Interviewer: The target is a lipoprotein SmpA/OmlA domain-containing protein from Roseateles: MSARRTRGPVSRRQLLLGLAALAAGCAMTPAIRHDQLSLLSKGQTPAQVQALLGLPPLAQRSLTVEGRTLELHRYVLMTGSQPEVYVLAYEWGRLLYWGSIPEFKRQADPDLVRAITMMVGV

The starting binder is an antibody Fv: VH: EVKLQESGGGLVQPGGSMKLSCVASGFTLSDTLMSWVRQSPEKGLEWVAEIGPGPNNVATHYAESVKGKFIISRDDSKSRLYLQMNSLRAEDTGIYYCVLFDFNGPPVDYWGQGTSVTVSS VL: DIQLTQSPAFMAASPGEKVTITCSVSSSISTSSLHWYQQKSETSPKPWIYGTSNLASGVPVRFSGSGSGTSYSLTISSMEAEDAATYYCQQTYEPPVTFGGGTKLEIK

Where do they meet?

Designer: On target strands around Trp92 and Arg94, and a loop and helix spanning Lys42 to Gln48. Nothing here is measured; every structure and outcome is a computed prediction. Binder residues are marked HC for heavy chain or LC for light chain and numbered sequentially along each. Unmarked residues are the target's.

Interviewer: The first trial is HC D109A with LC S33I/T92V/E94D. HC Asp109 rests against Trp92, whose backbone hydrogen-bonds to LC Thr92. LC Ser33 grazes Pro46 and Gly93, and LC Glu94 meets Ala47. Is predicted binding better, or not?

Designer: Not. It's far worse, and the binder cannot be placed reliably. Valine lacks threonine's hydrogen-bonding hydroxyl, which may matter, but no change is isolated. The starting design remains the current lead.

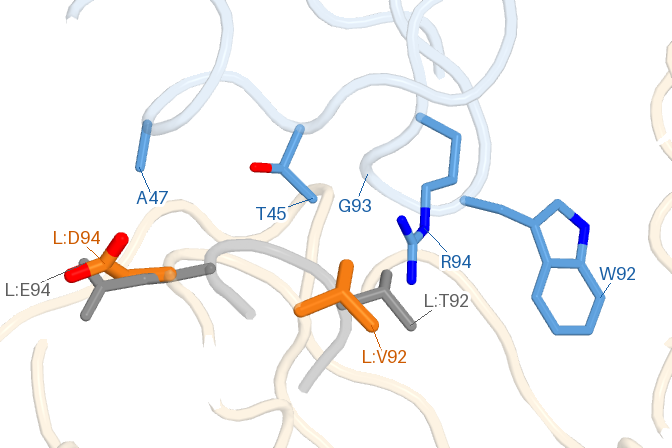
LC T92V/E94D near target Ala47 and Trp92, with old side chains gray, new ones orange and target residues blue. Each close-up shows one of several predicted models, with close polar atoms joined by dashes; the text follows the consensus of the predictions, so the two can differ.

Interviewer: Next is LC S30I/Y50D/G51N/Y93S. LC Ser30 brushes Glu71, and LC Gly51 brushes Thr69. LC Tyr50 touches Trp92 and hydrogen-bonds to Gly67's backbone, while LC Tyr93 lies against Pro46, its backbone bonding to Thr45 and Ala47. Is binding lost?

Designer: Yes, predicted binding declines sharply, leaving no trustworthy arrangement. Losing both aromatic rings plausibly strips away useful contact surface.

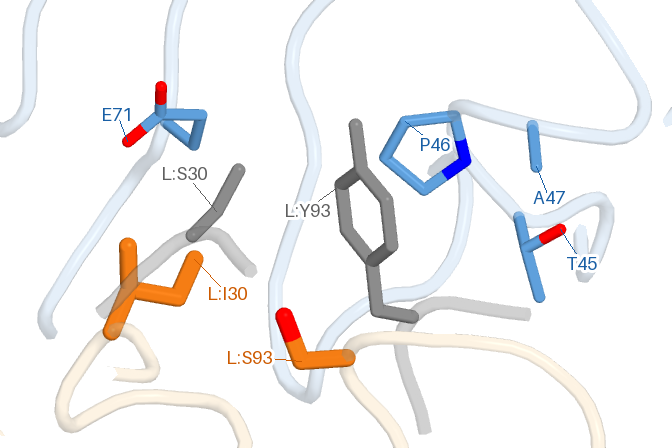
LC Y93S/S30I with target Thr45, Pro46, Ala47 and Glu71.

Interviewer: Consider HC F101L/F103M with LC S32K/V97D. HC Phe101 contacts Trp92, and HC Phe103 spans Lys42, Gly43, Arg94 and Leu96. LC Ser32 pairs backbones with Gly93, and LC Val97 skims Arg94. Is it true that binding would be unaffected?

Designer: No, it is predicted to drop steeply. The modelled placement is too uncertain to show which change is responsible.

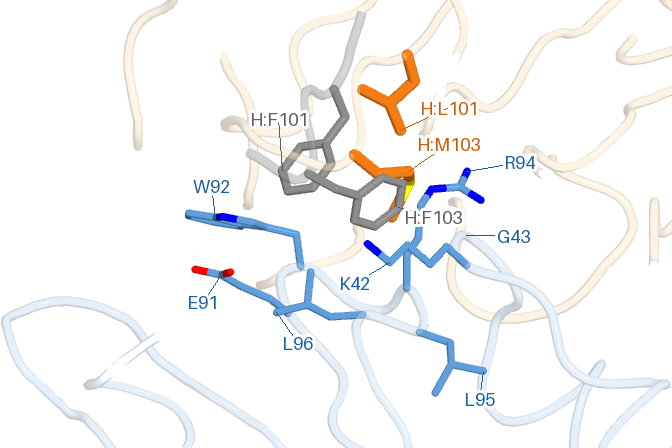
HC F103M/F101L among target Lys42, Trp92, Arg94 and Leu96.

Interviewer: LC H35V replaces a histidine lying against Trp92. Does this variant bind more tightly or more loosely than the current lead?

Designer: Far more loosely, the prediction says, with no dependable binding geometry. This change stands alone, so the position matters. Valine is probably too short to replace the ring's contact with tryptophan.

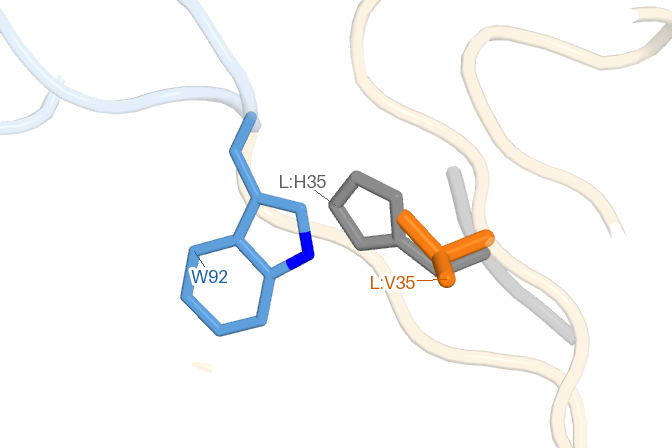
LC H35V laid onto the earlier design's pose, beside target Trp92.

Interviewer: HC V108K replaces a valine that only grazes Trp92. Has binding improved over the current lead?

Designer: No, predicted binding is on a par. The lysine finds no lasting target contact, which may be why its charge is tolerated. It is not carried forward.

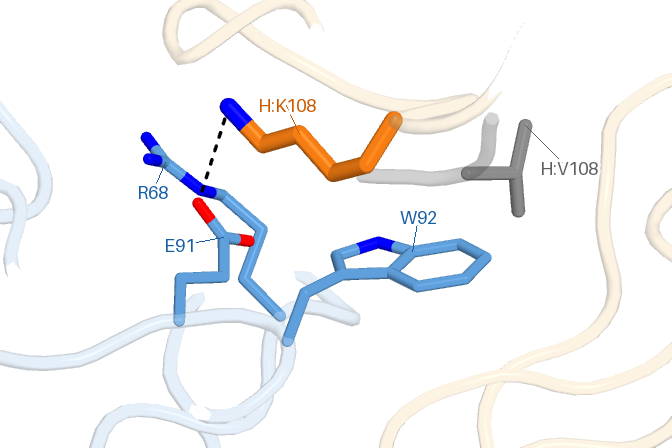
HC V108K with target Arg68, Glu91 and Trp92.

Interviewer: Now HC F101Y with LC S32Y/Y50W/E94K. HC Phe101 and LC Tyr50 both touch Trp92, LC Ser32 bonds to Gly93, and LC Glu94 meets Ala47. Is binding better, or not?

Designer: Not. It's predicted to be much worse, without a credible docked position. The larger aromatics may crowd the region around Trp92, though the charge reversal could also contribute.

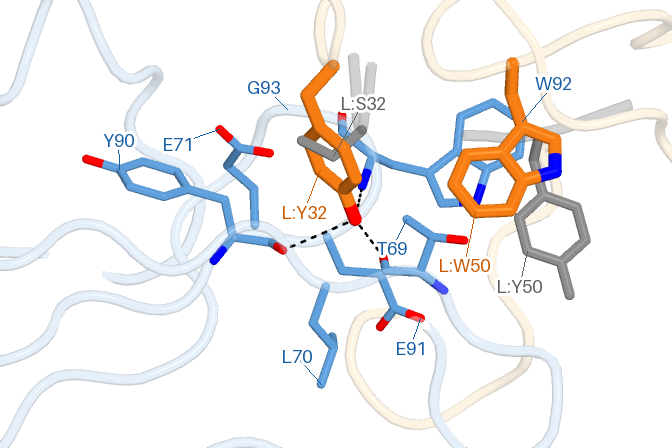
LC S32Y/Y50W near target Glu71, Trp92 and Gly93.

Interviewer: Take HC P53Y/V108Y with LC S30I/E94Q. HC Pro53 sits against Lys42 and LC Glu94 against Ala47; HC Val108 skims Trp92 and LC Ser30 skims Glu71. Is binding lost?

Designer: Yes, computed binding falls a long way, and there are no reliable contacts to explain it. The starting design is still the current lead.

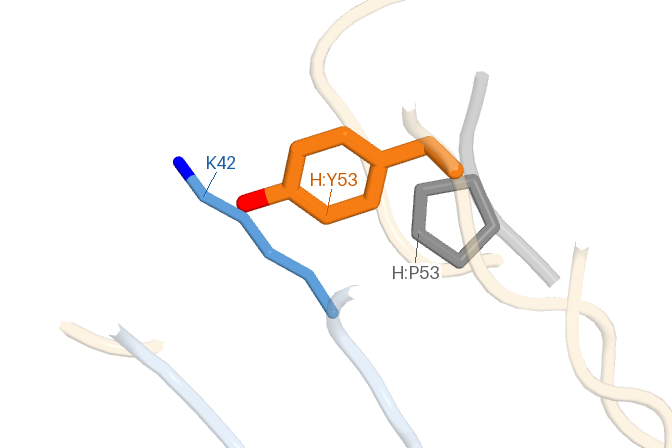
HC P53Y beside target Lys42.

Interviewer: LC S33A removes the hydroxyl from a serine lightly touching Pro46 and Gly93. Would that leave binding unaffected?

Designer: No, predicted binding rises, and this becomes the current lead. LC Ala33 brushes Trp92 and Gly93, while HC Asp31 gains contact with Lys42. A subtle resettling may be responsible, since the alanine itself touches so little.

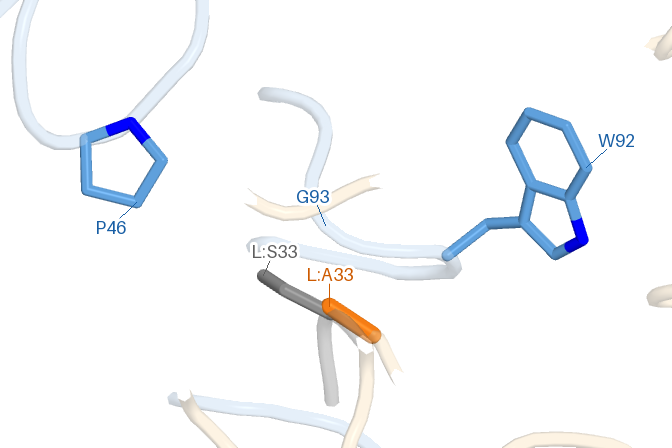
LC S33A with target Pro46, Trp92 and Gly93.

Interviewer: In that design, LC Ser30 hydrogen-bonds to Glu71 and LC Tyr93 rests on Pro46. Does LC S30P/Y93A bind more tightly or more loosely?

Designer: Much more loosely, by prediction. LC Pro30 touches Glu71 without the hydrogen bond, and LC Ala93 hardly reaches Thr45, Pro46 and Ala47. The binder shifts, parting HC Pro53 from Lys42 and HC Phe103 from Leu96. Either original residue might help hold its orientation.

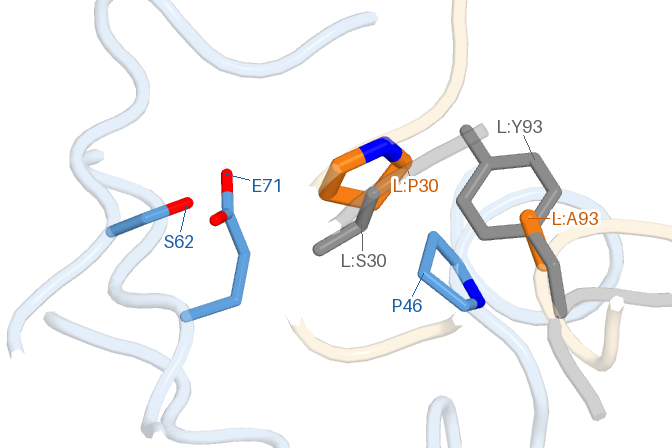
LC Y93A/S30P with target Pro46, Ser62 and Glu71.

Interviewer: HC D109E with LC P95I alters an aspartate against Trp92 and a proline against Thr45. Has binding improved?

Designer: Yes, predicted binding improves, and both changes join LC S33A in the current lead. HC Glu109 stays against Trp92, while LC Ile95 reaches Thr45 and Gln48. HC Pro106 now meets Arg68 and LC His35 hydrogen-bonds to Trp92's backbone, although HC Phe103 leaves Lys42. The fit may be closer overall, but neither change can take sole credit.

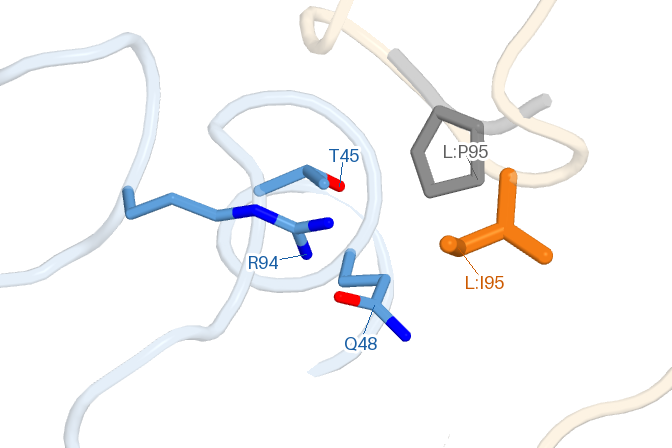
LC P95I with target Thr45, Gln48 and Arg94.

Interviewer: HC Pro107 nestles against Glu91 and Leu96. Is binding better after HC P107Y, or not?

Designer: Not. The prediction is far worse. The tyrosine contacts Arg68 and Glu91 and hydrogen-bonds to the target's Asp109, but HC Pro106 loses Arg68 and LC His35 loses its bond to Trp92. Proline's rigidity may support a loop shape worth more than the added hydrogen bond.

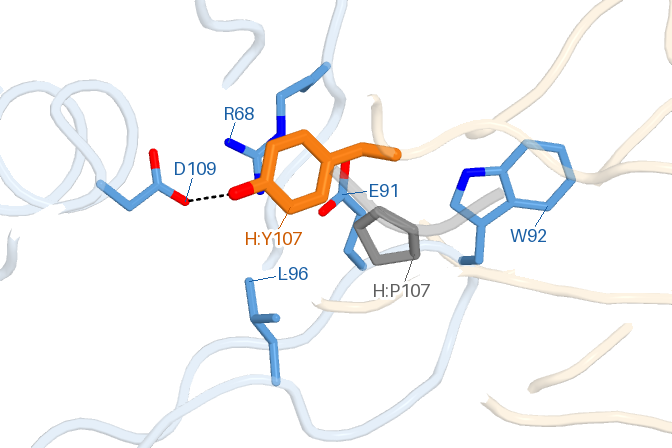
HC P107Y among target Arg68, Glu91, Leu96 and Asp109.

Interviewer: LC A33S restores serine where alanine now just brushes Gly93. Is binding lost?

Designer: No, it's preserved in the prediction, and the current lead keeps alanine. The serine lightly touches Pro46 and Gly93. Alanine's earlier advantage apparently depends on the rest of the design.

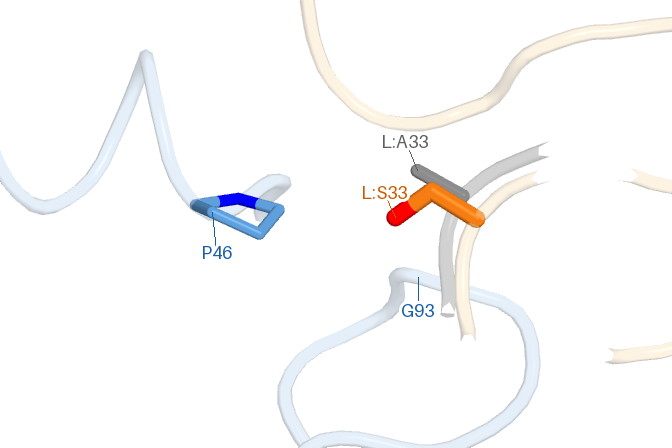
LC A33S beside target Pro46 and Gly93.

Interviewer: Next is HC P53S with LC N54R/Y93L/V97L. HC Pro53 grazes Lys42, LC Asn54 hydrogen-bonds to Thr69, LC Tyr93 engages Thr45 through Ala47, and LC Val97 skims Arg94. Would binding be unaffected?

Designer: No, it is expected to drop heavily. LC Arg54 lies against Gly67 and Arg68 without the Thr69 bond, and HC Ser53 has no stable partner. LC Leu93 keeps the backbone bonds, LC Leu97 makes only faint contact, and LC Ile95 loses Thr45. The missing Thr69 bond is one possible cause.

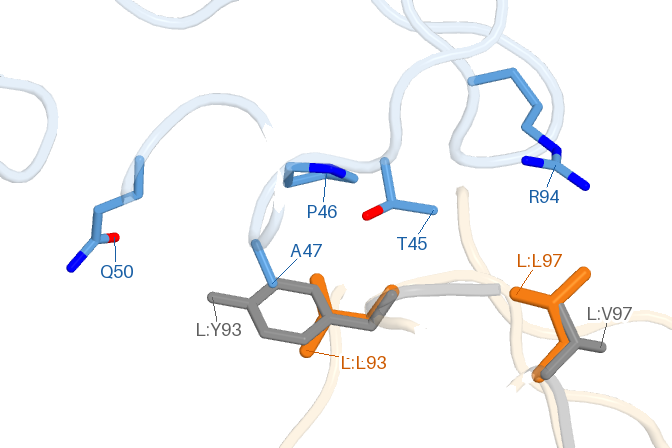
LC Y93L/V97L with target Thr45, Pro46, Ala47 and Arg94.

Interviewer: HC Pro106 leans on Arg68, while LC Ser32 touches Glu71 and pairs backbones with Gly93. Does HC P106L with LC S32P bind more tightly or more loosely?

Designer: Far more loosely, as modelled. LC Pro32 keeps those contacts and adds Thr69, but HC Leu106 makes no consistent contact. HC Pro107 loses Glu91, and LC His35 loses its Trp92 hydrogen bond, suggesting a disturbance around that target turn.

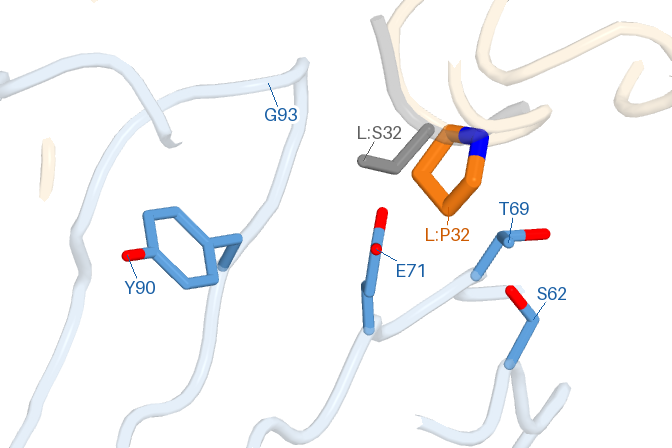
LC S32P near target Thr69, Glu71 and Gly93.

Interviewer: HC L33Q with LC E94L replaces a leucine against Arg94 and a glutamate skimming Thr45 and Ala47. Has binding improved?

Designer: No, predicted binding declines greatly. HC Gln33 touches Gly43 instead of Arg94, and LC Leu94 rests on Ala47. Losing nonpolar support for the arginine's long side chain may be the cost, though the changes are not separated.

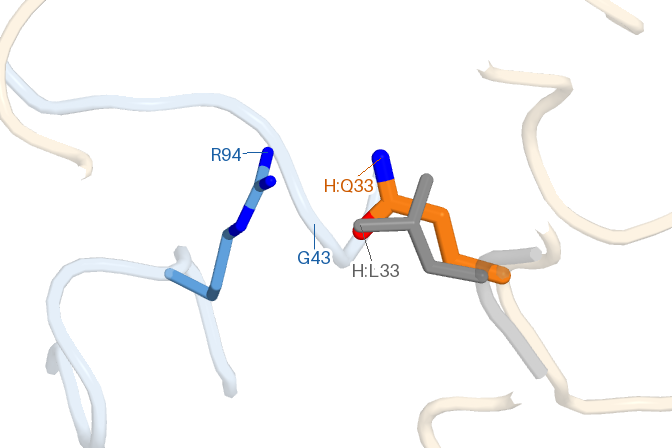
HC L33Q with target Gly43 and Arg94.

Interviewer: Consider HC F101L/P106R with LC A33S/A56L. HC Phe101 meets Trp92, HC Pro106 meets Arg68, LC Ala33 brushes Gly93, and LC Ala56 has no persistent contact. Is binding better, or not?

Designer: Better, yes, by prediction, making this the current lead. HC Leu101 touches both Trp92 and Arg94. HC Arg106 hydrogen-bonds to Glu66's backbone and forms a salt bridge with Asp111, which may outweigh repulsion from nearby Arg68. LC Ser33 grazes Pro46 and Gly93, and LC Leu56 grazes Trp92. LC Tyr50 gains a hydrogen bond to Glu91, and HC Phe103 regains Lys42. The gain belongs to the combination.

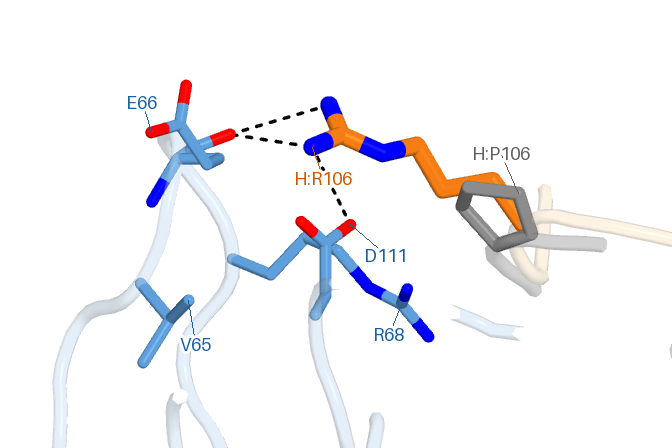
HC P106R among target Val65, Glu66, Arg68 and Asp111.

Interviewer: Which design is best overall?

Designer: That one, predicted to bind far better than the start, with a confidently modelled interface. It carries HC F101L/P106R/D109E and LC A56L/P95I, with LC Ser33 restored: VH: EVKLQESGGGLVQPGGSMKLSCVASGFTLSDTLMSWVRQSPEKGLEWVAEIGPGPNNVATHYAESVKGKFIISRDDSKSRLYLQMNSLRAEDTGIYYCVLLDFNGRPVEYWGQGTSVTVSS VL: DIQLTQSPAFMAASPGEKVTITCSVSSSISTSSLHWYQQKSETSPKPWIYGTSNLLSGVPVRFSGSGSGTSYSLTISSMEAEDAATYYCQQTYEIPVTFGGGTKLEIK

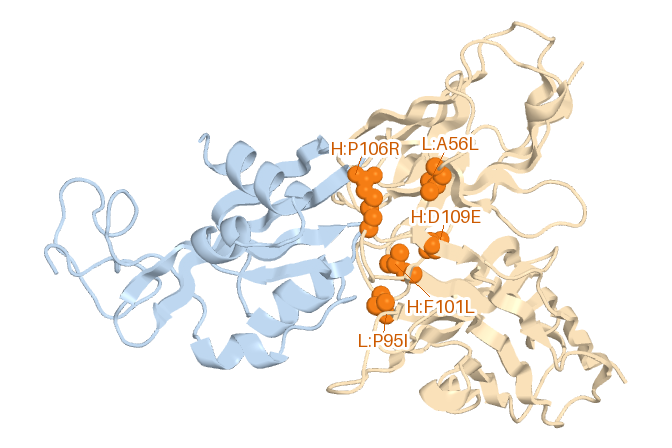
The whole final complex, target pale blue and binder pale orange, with side chains that differ from the start as orange spheres.

Interviewer: What does this target want from a binder?

Designer: The predictions favor surrounding Trp92 with the rings of LC His35 and LC Tyr50, alongside HC Leu101 and HC Glu109, while LC His35 and LC Thr92 hydrogen-bond to its backbone. Arg94 appears to suit nonpolar support from HC Leu33 and HC Phe103, plus an opposite charge from HC Glu50.

Around that center, they favor rigid HC Pro107 against Glu91, polar LC Asn54 at Thr69, and the bulk of LC Tyr93 and LC Ile95 along Thr45 to Gln48. A long, positive HC Arg106 can reach Asp111. Most of these preferences are inferred from grouped changes or modelled contacts.

The clearest things to avoid are valine for LC His35 and tyrosine for HC Pro107, each predicted to be very costly alone. Enlarging several residues around Trp92 at once also looks risky, and a new contact should always be weighed against those its neighbors lose.